# Editing an antibody Fv against a bacterial HTH arsR-type domain-containing protein

The target is a bacterial HTH arsR-type domain-containing protein: MDYTKDSEILKALGHPVRLKMVEGLMRNKCNVSKIVKKLNLPQSTISQHLGVLRTQGIIIPEKDGVKTCYKVVSHRVKKIIKILQ

The starting Fv, with each chain numbered sequentially: VH: EVQLVESGAEVKKPGSSVKVSCKASGDSFSNYFISWVRQAPGQGLEWMGGIEPKFRLTNYAQKFQGRVTITADESTSTAYMELSSLRSEDTAVYYCARLGFFKVSEDYHTWAMDVWGQGTTVTVSS VL: QSALTQPASVSGSLGQSVTISCTGSSSDVRRLAYISWYQQHPGKAPNLMIYDTNRASGVSNRFSGSKSGNTASLTISGLQAEDEADYYCSSNANGTKTVFGGGTKLTVL

Backbone model:
Amino acid sequence: MDYTKDSEILKALGHPVRLKMVEGLMRNKCNVSKIVKKLNLPQSTISQHLGVLRTQGIIIPEKDGVKTCYKVVSHRVKKIIKILQ
Amino acid sequence: EVQLVESGAEVKKPGSSVKVSCKASGDSFSNYFISWVRQAPGQGLEWMGGIEPKFRLTNYAQKFQGRVTITADESTSTAYMELSSLRSEDTAVYYCARLGFFKVSEDYHTWAMDVWGQGTTVTVSS
Amino acid sequence: QSALTQPASVSGSLGQSVTISCTGSSSDVRRLAYISWYQQHPGKAPNLMIYDTNRASGVSNRFSGSKSGNTASLTISGLQAEDEADYYCSSNANGTKTVFGGGTKLTVL
């Protein structure tokens, strides 16, 4: 266990919006618009949450034509989400 | 191949501001972070801050908080660093660098500066 | 990591090996996360050599990174004249925030 890195991952996941985002993106990387609509939050708030996940390396953007989808790339995060399910 | 090209050298007076640009080649600008690192003559590397261009999320070193502003224009693939209230101690080479995202193990990744600009010399003198 | 400590200088003869250390703060129980290493020749931008213990693309296998406890190490084997440069370690705290070590000047004798 890397205590510094794992604690940062847990802090990034320690928000109900971000947990929902990660779980939804694991099902479908292009699910951002549906997640945003379901959460009913300001666009700037949504962007900040995606940014936190991006900064911690939990998600990366991937092109899908002209739109950007987000892939969950942290194997550690995928395991954590599966344990919580 | 990604390249970072910085704006030209500048000579500034104390109390003024400088704005250095960093243009990325290619269309993947939004896929990585841009950091700014300076180096005073004969000194080591000093991280100033960085930006995630797509969400425009910035991080600043505490030393520069309040004097540095980092911005990005995704449409031109260009990042900017503006340093205000210049002093002679701000004389340095200013680098921009891309933070690449690297797998270090099955469970972990890390960020490292894998592409650097050529550096912009800023001289602050009266 | 608030501070990374490197020796100010190291030296070695052509063909020998040298090791440059990078030690994190001992003021808390945190270990060094992943230390990266950069090489900088005079008047040039730094180049990424090592991320954690992996060589960056295009870096000679004469360069290797290792870590033990709170210390990361860069080892350069088969020293060549062009290895004479400054070497910096860095750590990313809190994602993309970066801390550099003070740098080490390598002199090849």
């Amino acid at each position: 266990m890397d205590y510094t890195k794992d604690s940062e991952i847990l802090k990034a996941l320690g928000h109900p919006v971000r947990l929902k985002m990660v779980e939804g993106l694991m099902r479908n990387k292009c699910n951002v618009s549906k997640i945003v609509k379901k959460l009913n939050l300001p666009q700037s708030t949504i962007s900040q949450h995606l940014g936190v996940l991006r900064t911690q390396g939990i998600i990366i953007p991937e092109k899908d034509g002209v739109k950007t989808c987000y892939k969950v790339v942290s194997h550690r995060v995928k395991k954590i989400i599966k344990i919580l399910q | 191949e990604v390249q970072l090209v910085e704006s030209g050298a500048e000579v500034k007076k104390p109390g003024s501001s400088v704005k250095v640009s960093c243009k990325a080649s290619g269309d993947s600008f939004s896929n990585y972070f841009i950091s700014w690192v300076r180096q005073a003559p004969g000194q080591g590397l000093e991280w100033m801050g960085g930006i995630e261009p797509k969400f425009r999320l910035t991080n600043y070193a505490q030393k520069f908080q309040g004097r540095v502003t980092i911005t990005a224009d995704e449409s031109t693939s260009t990042a900017y660093m503006e340093l205000s209230s210049l002093r002679s101690e701000d004389t340095a080479v200013y680098y921009c660098a891309r933070l690449g995202f690297f797998k270090v193990s099955e469970d972990y990744h890390t960020w490292a500066m894998d592409v650097w600009g050529q550096g912009t010399t800023v001289t602050v003198s009266s | 990591q608030s501070a990374l400590t490197q020796p100010a200088s190291v030296s070695g003869s052509l063909g020998q090996s040298v090791t440059i250390s990078c030690t994190g703060s001992s003021s808390d129980v945190r270990r060094l996360a992943y230390i990266s290493w950069y090489q900088q020749h005079p008047g040039k931008a730094p180049n990424l050599m090592i991320y954690d213990t992996n060589r960056a693309s295009g870096v000679s296998n004469r360069f290797s990174g290792s870590k033990s406890g709170n210390t990361a190490s860069l080892t350069i084997s088969g020293l060549q004249a062009e290895d004479e440069a400054d070497y910096y370690c860095s750590s990313n705290a809190n994602g993309t925030k970066t801390v550099f070590g003070g740098g080490t000047k390598l002199t090849v004798l």

All structures and binding changes here come from computer predictions, not from experiments.

## Variant 1: H:S30Y + H:D107W + L:R31M + L:A33N

These heavy-chain (H:) and light-chain (L:) edits come out behind the starting design in the prediction. H:D107 originally forms a salt bridge with target R76 (target residues carry no prefix), which tryptophan cannot do. The other edited positions make little or no contact. Losing the charge pair may matter, but the variant cannot be placed reliably on the target. The start remains the working design.

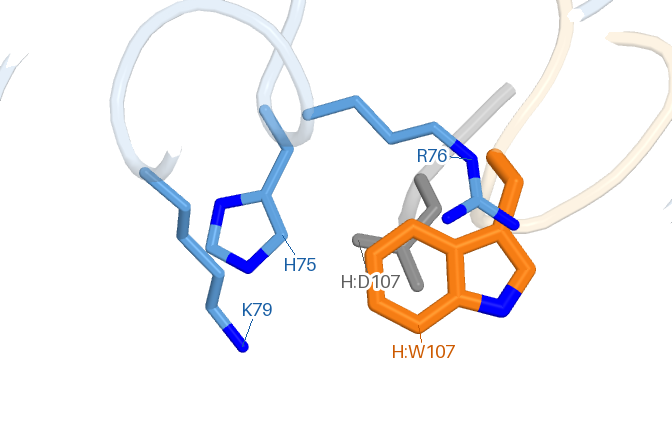
H:D107W beside target H75, R76 and K79, with the old side chain gray, the new one orange and target residues blue. These views use one predicted model apiece and draw its polar contacts as dashes; the description keeps to bonds found in a majority of the models.

## Variant 2: H:Y108N + L:R31Q + L:Y34W + L:N94E

Predicted affinity decreases sharply with this set, and no dependable binding geometry emerges. In the working design, H:Y108 of CDR-H3 lies against D2, K5, D6 and R76, and hydrogen bonds to D6 and R76. Asparagine has neither the ring's surface nor its reach. It is the main suspect, although the peripheral light-chain edits could contribute.

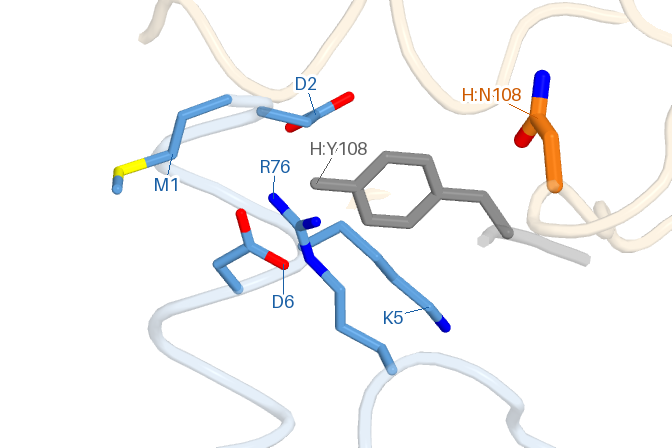
H:Y108N, overlaid on the earlier design's pose, with target M1, D2, K5, D6 and R76.

## Variant 3: H:F33L + H:K54L + H:A112T + L:R30G

This combination is predicted to strengthen binding and becomes the working design. In CDR-H1, H:F33 rests on R54 and T55, whereas leucine only grazes T55. In CDR-H2, H:K54L exchanges contact with T68 for P61. Neither H:T112 nor L:G30 engages the target steadily.

Elsewhere, H:E52 gains T55, H:F55 gains R54 and H:L57 gains V52, while H:F101 loses V73. Less bulk and less positive charge near R54 may let CDR-H2 settle against the target helix, but no edit is tested alone.

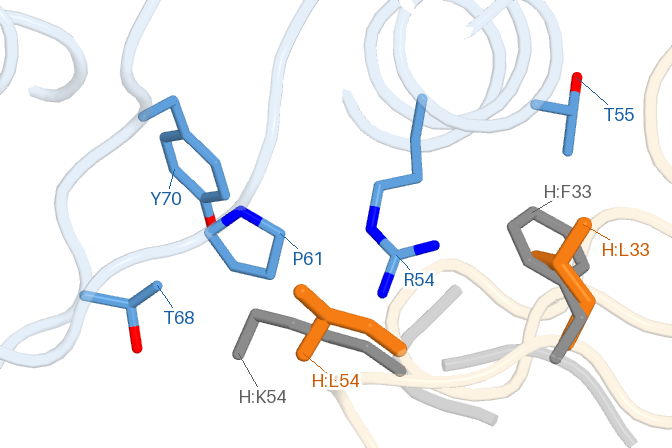
H:K54L and H:F33L with target R54, T55, P61, T68 and Y70.

## Variant 4: H:L57Y + H:E106G

The pair comes out ahead in the prediction, and both edits are carried forward. H:L57 covers G51 and V52; tyrosine keeps these and extends along the helix to Q48 and T55. Because G51 has no side chain, it plausibly leaves room for a flat ring.

In CDR-H3, H:E106 only brushes H75, while the glycine makes a backbone hydrogen bond to R76. Neighbouring H:D107 loses its packing against that arginine. Either edit could account for the gain.

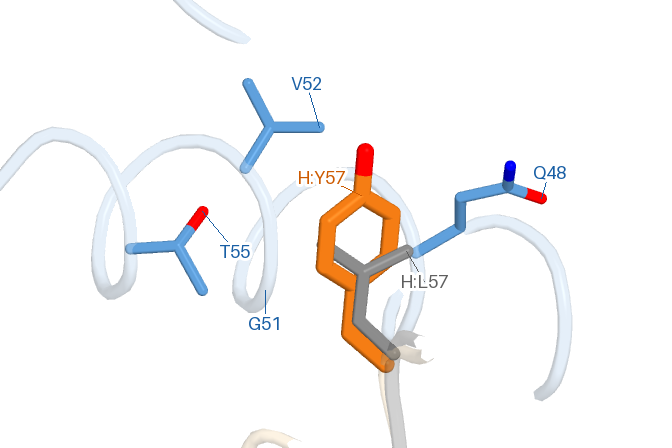
H:L57Y with target Q48, G51, V52 and T55.

## Variant 5: H:L54G + H:Y57L

By the score, this variant is far inferior, and its placement is uncertain. Glycine removes the H:L54 side chain, which now rests on Y70, and leucine gives up the ring spanning Q48 to T55. Earlier designs accommodate H:L57, so the size of the drop may reflect trimming both CDR-H2 positions together.

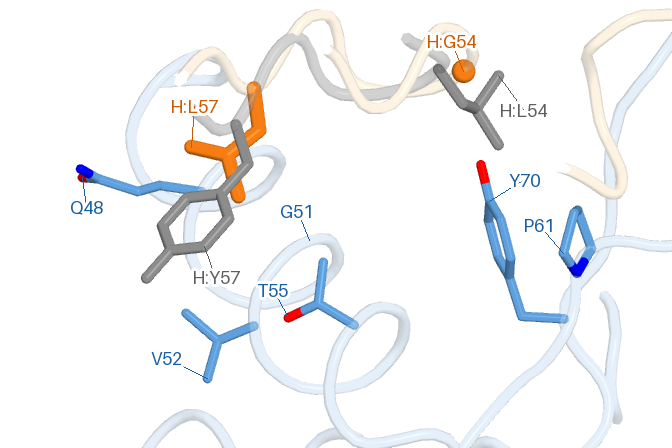
H:Y57L and H:L54G with target Q48, G51, V52, T55, P61 and Y70.

## Variant 6: H:E52Y + L:Y34N

These edits are predicted to weaken binding greatly, leaving no trustworthy model of the complex. H:E52 sits against R54 and T55 and forms a salt bridge with R54. Tyrosine removes the charge and adds bulk, a likely problem at this central spot. L:Y34N also removes a ring that leans on K5, so the blame may be shared.

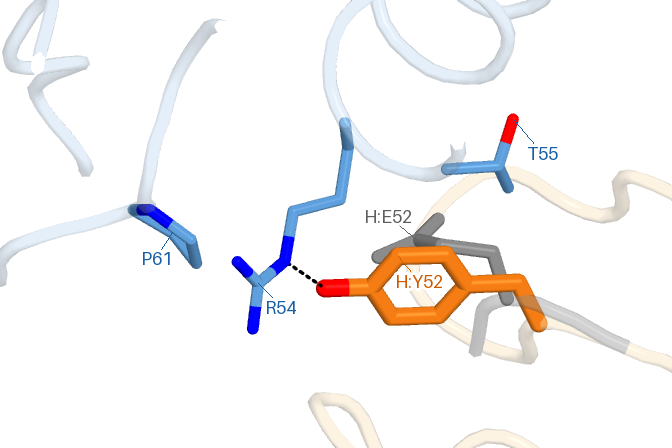
H:E52Y with target R54, T55 and P61.

## Variant 7: H:N31G + H:T110P

The variant falls far behind in the prediction and has no well-defined pose. H:N31 hydrogen bonds to R54 through its backbone, which glycine could also do, and H:T110 only skims K5. The contacts therefore explain little. Loop shape may be responsible, since glycine loosens a backbone and proline restricts it.

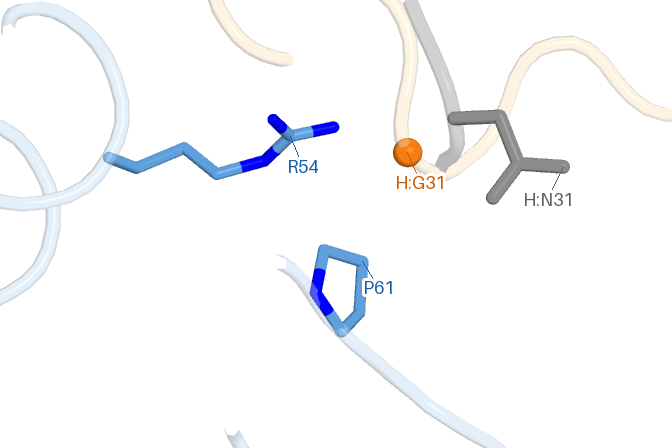
H:N31G, overlaid on the earlier design's pose, with target R54 and P61.

## Variant 8: H:P53I + H:F55L

Predicted affinity increases, and both edits join the working design. H:F55 contacts S47, L50, G51, R54 and Y70, while leucine retains only S47 and L50. Neither proline nor isoleucine at H:53 holds a contact.

The surroundings shift as well. H:L54 reaches T68, L:N94 hydrogen bonds to Q56 and L:T96 meets T55. Meanwhile H:L33 and H:E52 lose their packing against T55, and H:S30 loses a backbone hydrogen bond to R54. Replacing the proline and shrinking the ring may reseat the Fv so that CDR-L3 contributes more.

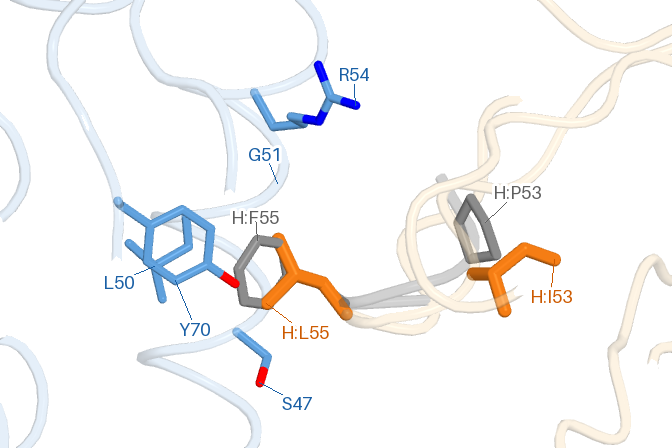
H:F55L and H:P53I with target S47, L50, G51, R54 and Y70.

## Variant 9: H:L54I + H:Y57S

A large decrease in predicted affinity follows, with no reliable geometry to inspect. Serine keeps a hydroxyl but cannot cover the helix as H:Y57 does. Isoleucine branches closer to the backbone than leucine and may fit less well beside T68. The missing ring seems the likelier cause.

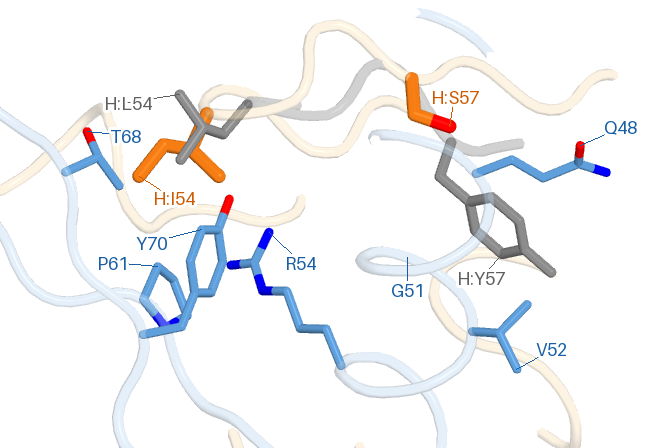
H:L54I and H:Y57S with target Q48, G51, V52, R54, P61, T68 and Y70.

## Variant 10: H:T110E + L:G30I

This pair comes out about level in the prediction and is not kept. H:E110 forms a salt bridge with K5 where threonine has no lasting contact, and L:G30I trades a glancing contact with Y3 for one with T4. Backbone hydrogen bonds also appear from H:D107 to R76 and from H:H109 to K5. These polar additions may only repay the cost of displacing water.

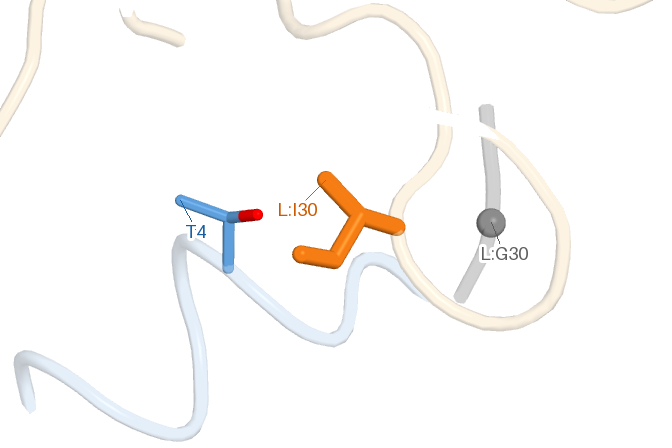
L:G30I near target T4, with the earlier binder overlaid on the new pose.

## Variant 11: H:S28E + L:Y34F

Predicted affinity is essentially unchanged, so the working design stands. H:28 stays out of the interface, and L:34 just grazes D2 with either ring, suggesting that its hydroxyl is dispensable. H:D107 again gains a backbone hydrogen bond to R76 without a net benefit.

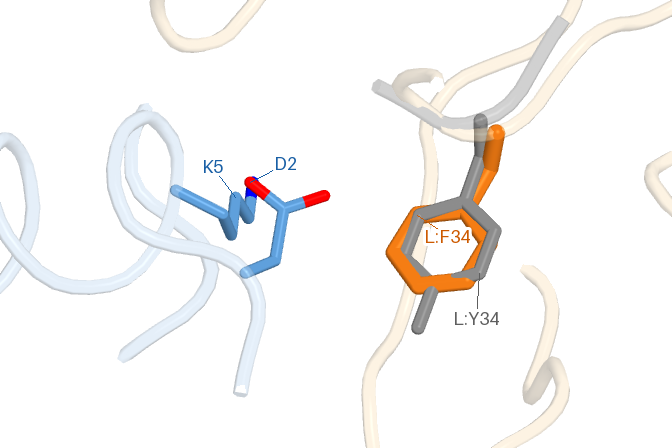
L:Y34F with target D2 and K5.

## Variant 12: L:V29I + L:R31H

These CDR-L1 edits are inferior by the score. Isoleucine keeps valine's contact with Y3. L:R31 only brushes M1 and D2, whereas histidine makes a backbone hydrogen bond to T4. L:Y34 closes on D2, but L:N94 loses its packing against E8. That mixed exchange does not clearly explain the decline.

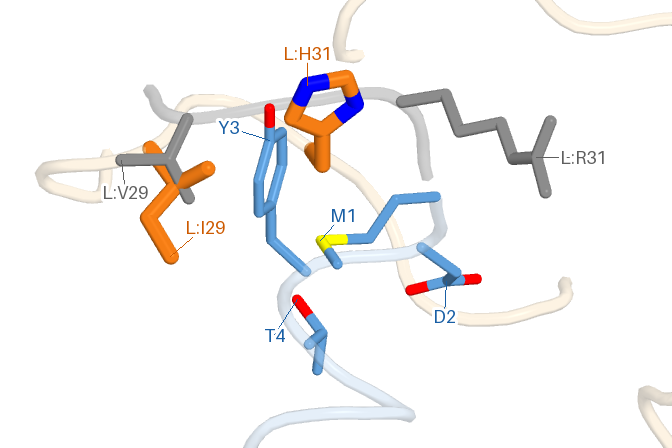
L:V29I and L:R31H with target M1, D2, Y3 and T4.

## Variant 13: H:L33N + H:L55V

Together these are predicted to weaken binding substantially. Asparagine loses the faint contacts of H:L33 with R54 and T55, and H:V55 sits against R54, P61 and Y70 instead of S47 and L50. H:L54 picks up P61, E62 and K63, while H:Y57 loses Q48 and G51 and H:N31 loses its bond to R54. CDR-H2 appears to slide from the helix toward the strands, apparently a poor trade.

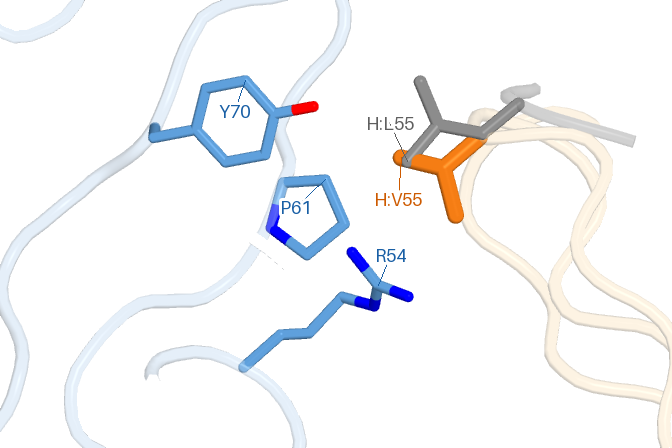
H:L55V near target R54, P61 and Y70, with the earlier binder overlaid on the new pose.

## Variant 14: H:Y108H + L:T96V

The prediction puts this variant far behind. Histidine preserves the hydrogen bonds to D6 and R76, but loses tyrosine's packing against D2 and D6 and its bond to the D2 backbone. L:V96 still meets T55, although L:N94 no longer bonds to Q56. The surviving bonds seem insufficient without the larger ring, though the CDR-L3 change could also be costly.

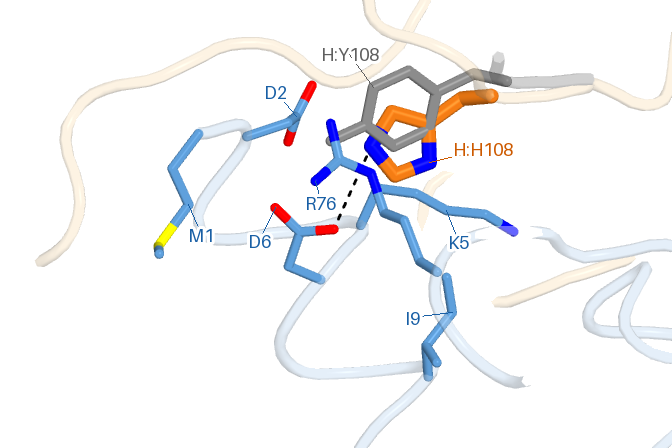
H:Y108H with target M1, D2, K5, D6, I9 and R76.

## Variant 15: H:Y57L + H:D107L

Predicted affinity decreases steeply, and the complex cannot be modelled with confidence. H:Y57L again takes the ring off the helix. H:D107 now only skims H75 and R76, but leucine replaces a negative charge with a nonpolar group beside that arginine. Both changes plausibly hurt.

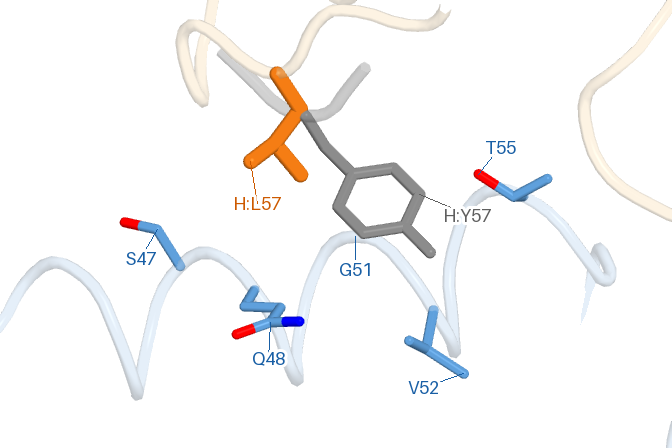
H:Y57L with target S47, Q48, G51, V52 and T55.

## Variant 16: H:D107Y + H:Y108D

Swapping these neighbours is predicted to weaken binding. H:Y107 rests on H75, but H:D108 hardly reaches K5 and R76 and makes none of the original tyrosine's hydrogen bonds. New backbone bonds from L:A33 to D2 and from L:T96 to T55 do not make up the difference. The ring's value seems to depend on its exact position.

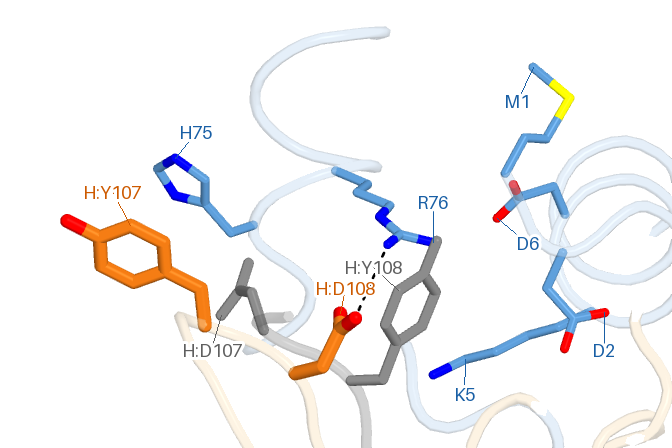
H:Y108D and H:D107Y with target M1, D2, K5, D6, H75 and R76.

## Variant 17: H:Y57P + L:Y34I

This variant is far inferior by the score. Proline reduces the broad helix contact of H:Y57 to a slight touch on G51, while L:34 still only grazes D2. H:L54 gains P61, but H:Y108 loses its hydrogen bond to R76 and L:N94 loses E8. The uncovered helix is the likeliest explanation, perhaps compounded by a distorted loop.

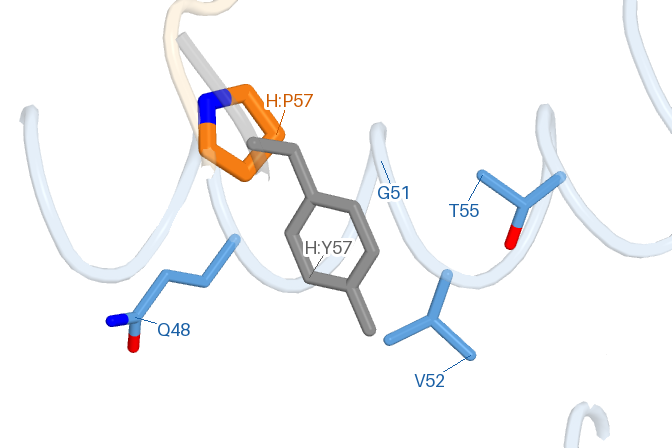
H:Y57P with target Q48, G51, V52 and T55.

## Variant 18: H:D107T + L:N94Y

The pair comes out behind in the prediction. H:T107 hydrogen bonds to R76 through both backbone and side chain, where aspartate makes only light contact. L:Y94 keeps E8 and adds T4, but loses asparagine's hydrogen bond to Q56. That bond, or the aspartate's charge, may be worth more than the additions.

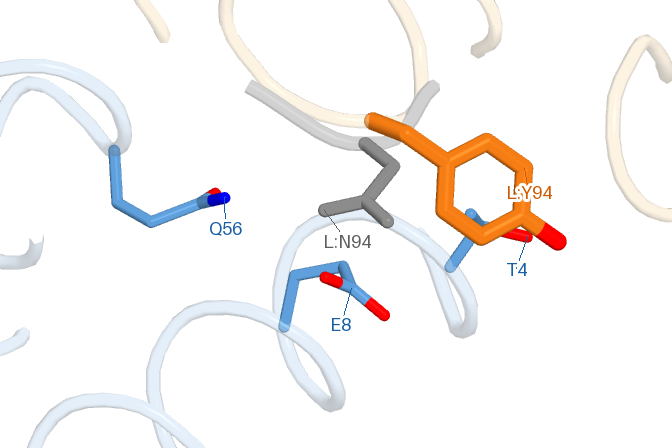
L:N94Y with target T4, E8 and Q56.

## The resulting design

Variant 8 is the best overall, carrying H:F33L + H:P53I + H:K54L + H:F55L + H:L57Y + H:E106G + H:A112T + L:R30G. It comes out far ahead of the start in the prediction, with moderate confidence in the modelled interface.

Its sequence: VH: EVQLVESGAEVKKPGSSVKVSCKASGDSFSNYLISWVRQAPGQGLEWMGGIEILLRYTNYAQKFQGRVTITADESTSTAYMELSSLRSEDTAVYYCARLGFFKVSGDYHTWTMDVWGQGTTVTVSS VL: QSALTQPASVSGSLGQSVTISCTGSSSDVGRLAYISWYQQHPGKAPNLMIYDTNRASGVSNRFSGSKSGNTASLTISGLQAEDEADYYCSSNANGTKTVFGGGTKLTVL

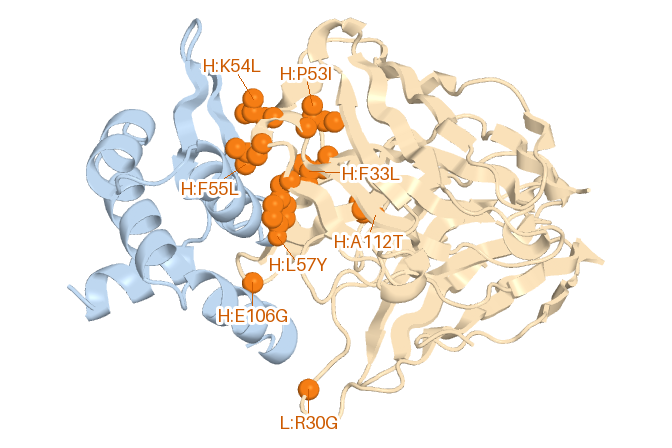
The final complex, with the target pale blue, the binder pale orange and side chains that differ from the start as orange spheres.

## What this target wants from a binder

The predictions favor tyrosine at two sites: H:Y57 covering the helix around G51, and H:Y108 bridging D2, K5 and D6 to R76. Between them, R54 takes a salt bridge from acidic H:E52, a backbone hydrogen bond from H:N31 and packing from H:W111. Nearby, H:F101 covers G57 and I60, though neither it nor H:W111 is tested by an edit.

Around this core, the favored design has medium-sized nonpolar leucines at H:54 and H:55, a glycine at H:106 whose backbone bonds to R76, and small polar residues in CDR-L3, with L:N94 bonding to Q56 and L:T96 against T55.

The predictions argue against shrinking either tyrosine, replacing the H:E52 charge with a bulky ring, putting beta-branched residues at H:54 or H:55, or combining glycine at H:31 with proline at H:110. Extra polar contacts at the rim bring no dependable predicted gain. Since every variant combines edits, each of these single-position preferences remains an inference.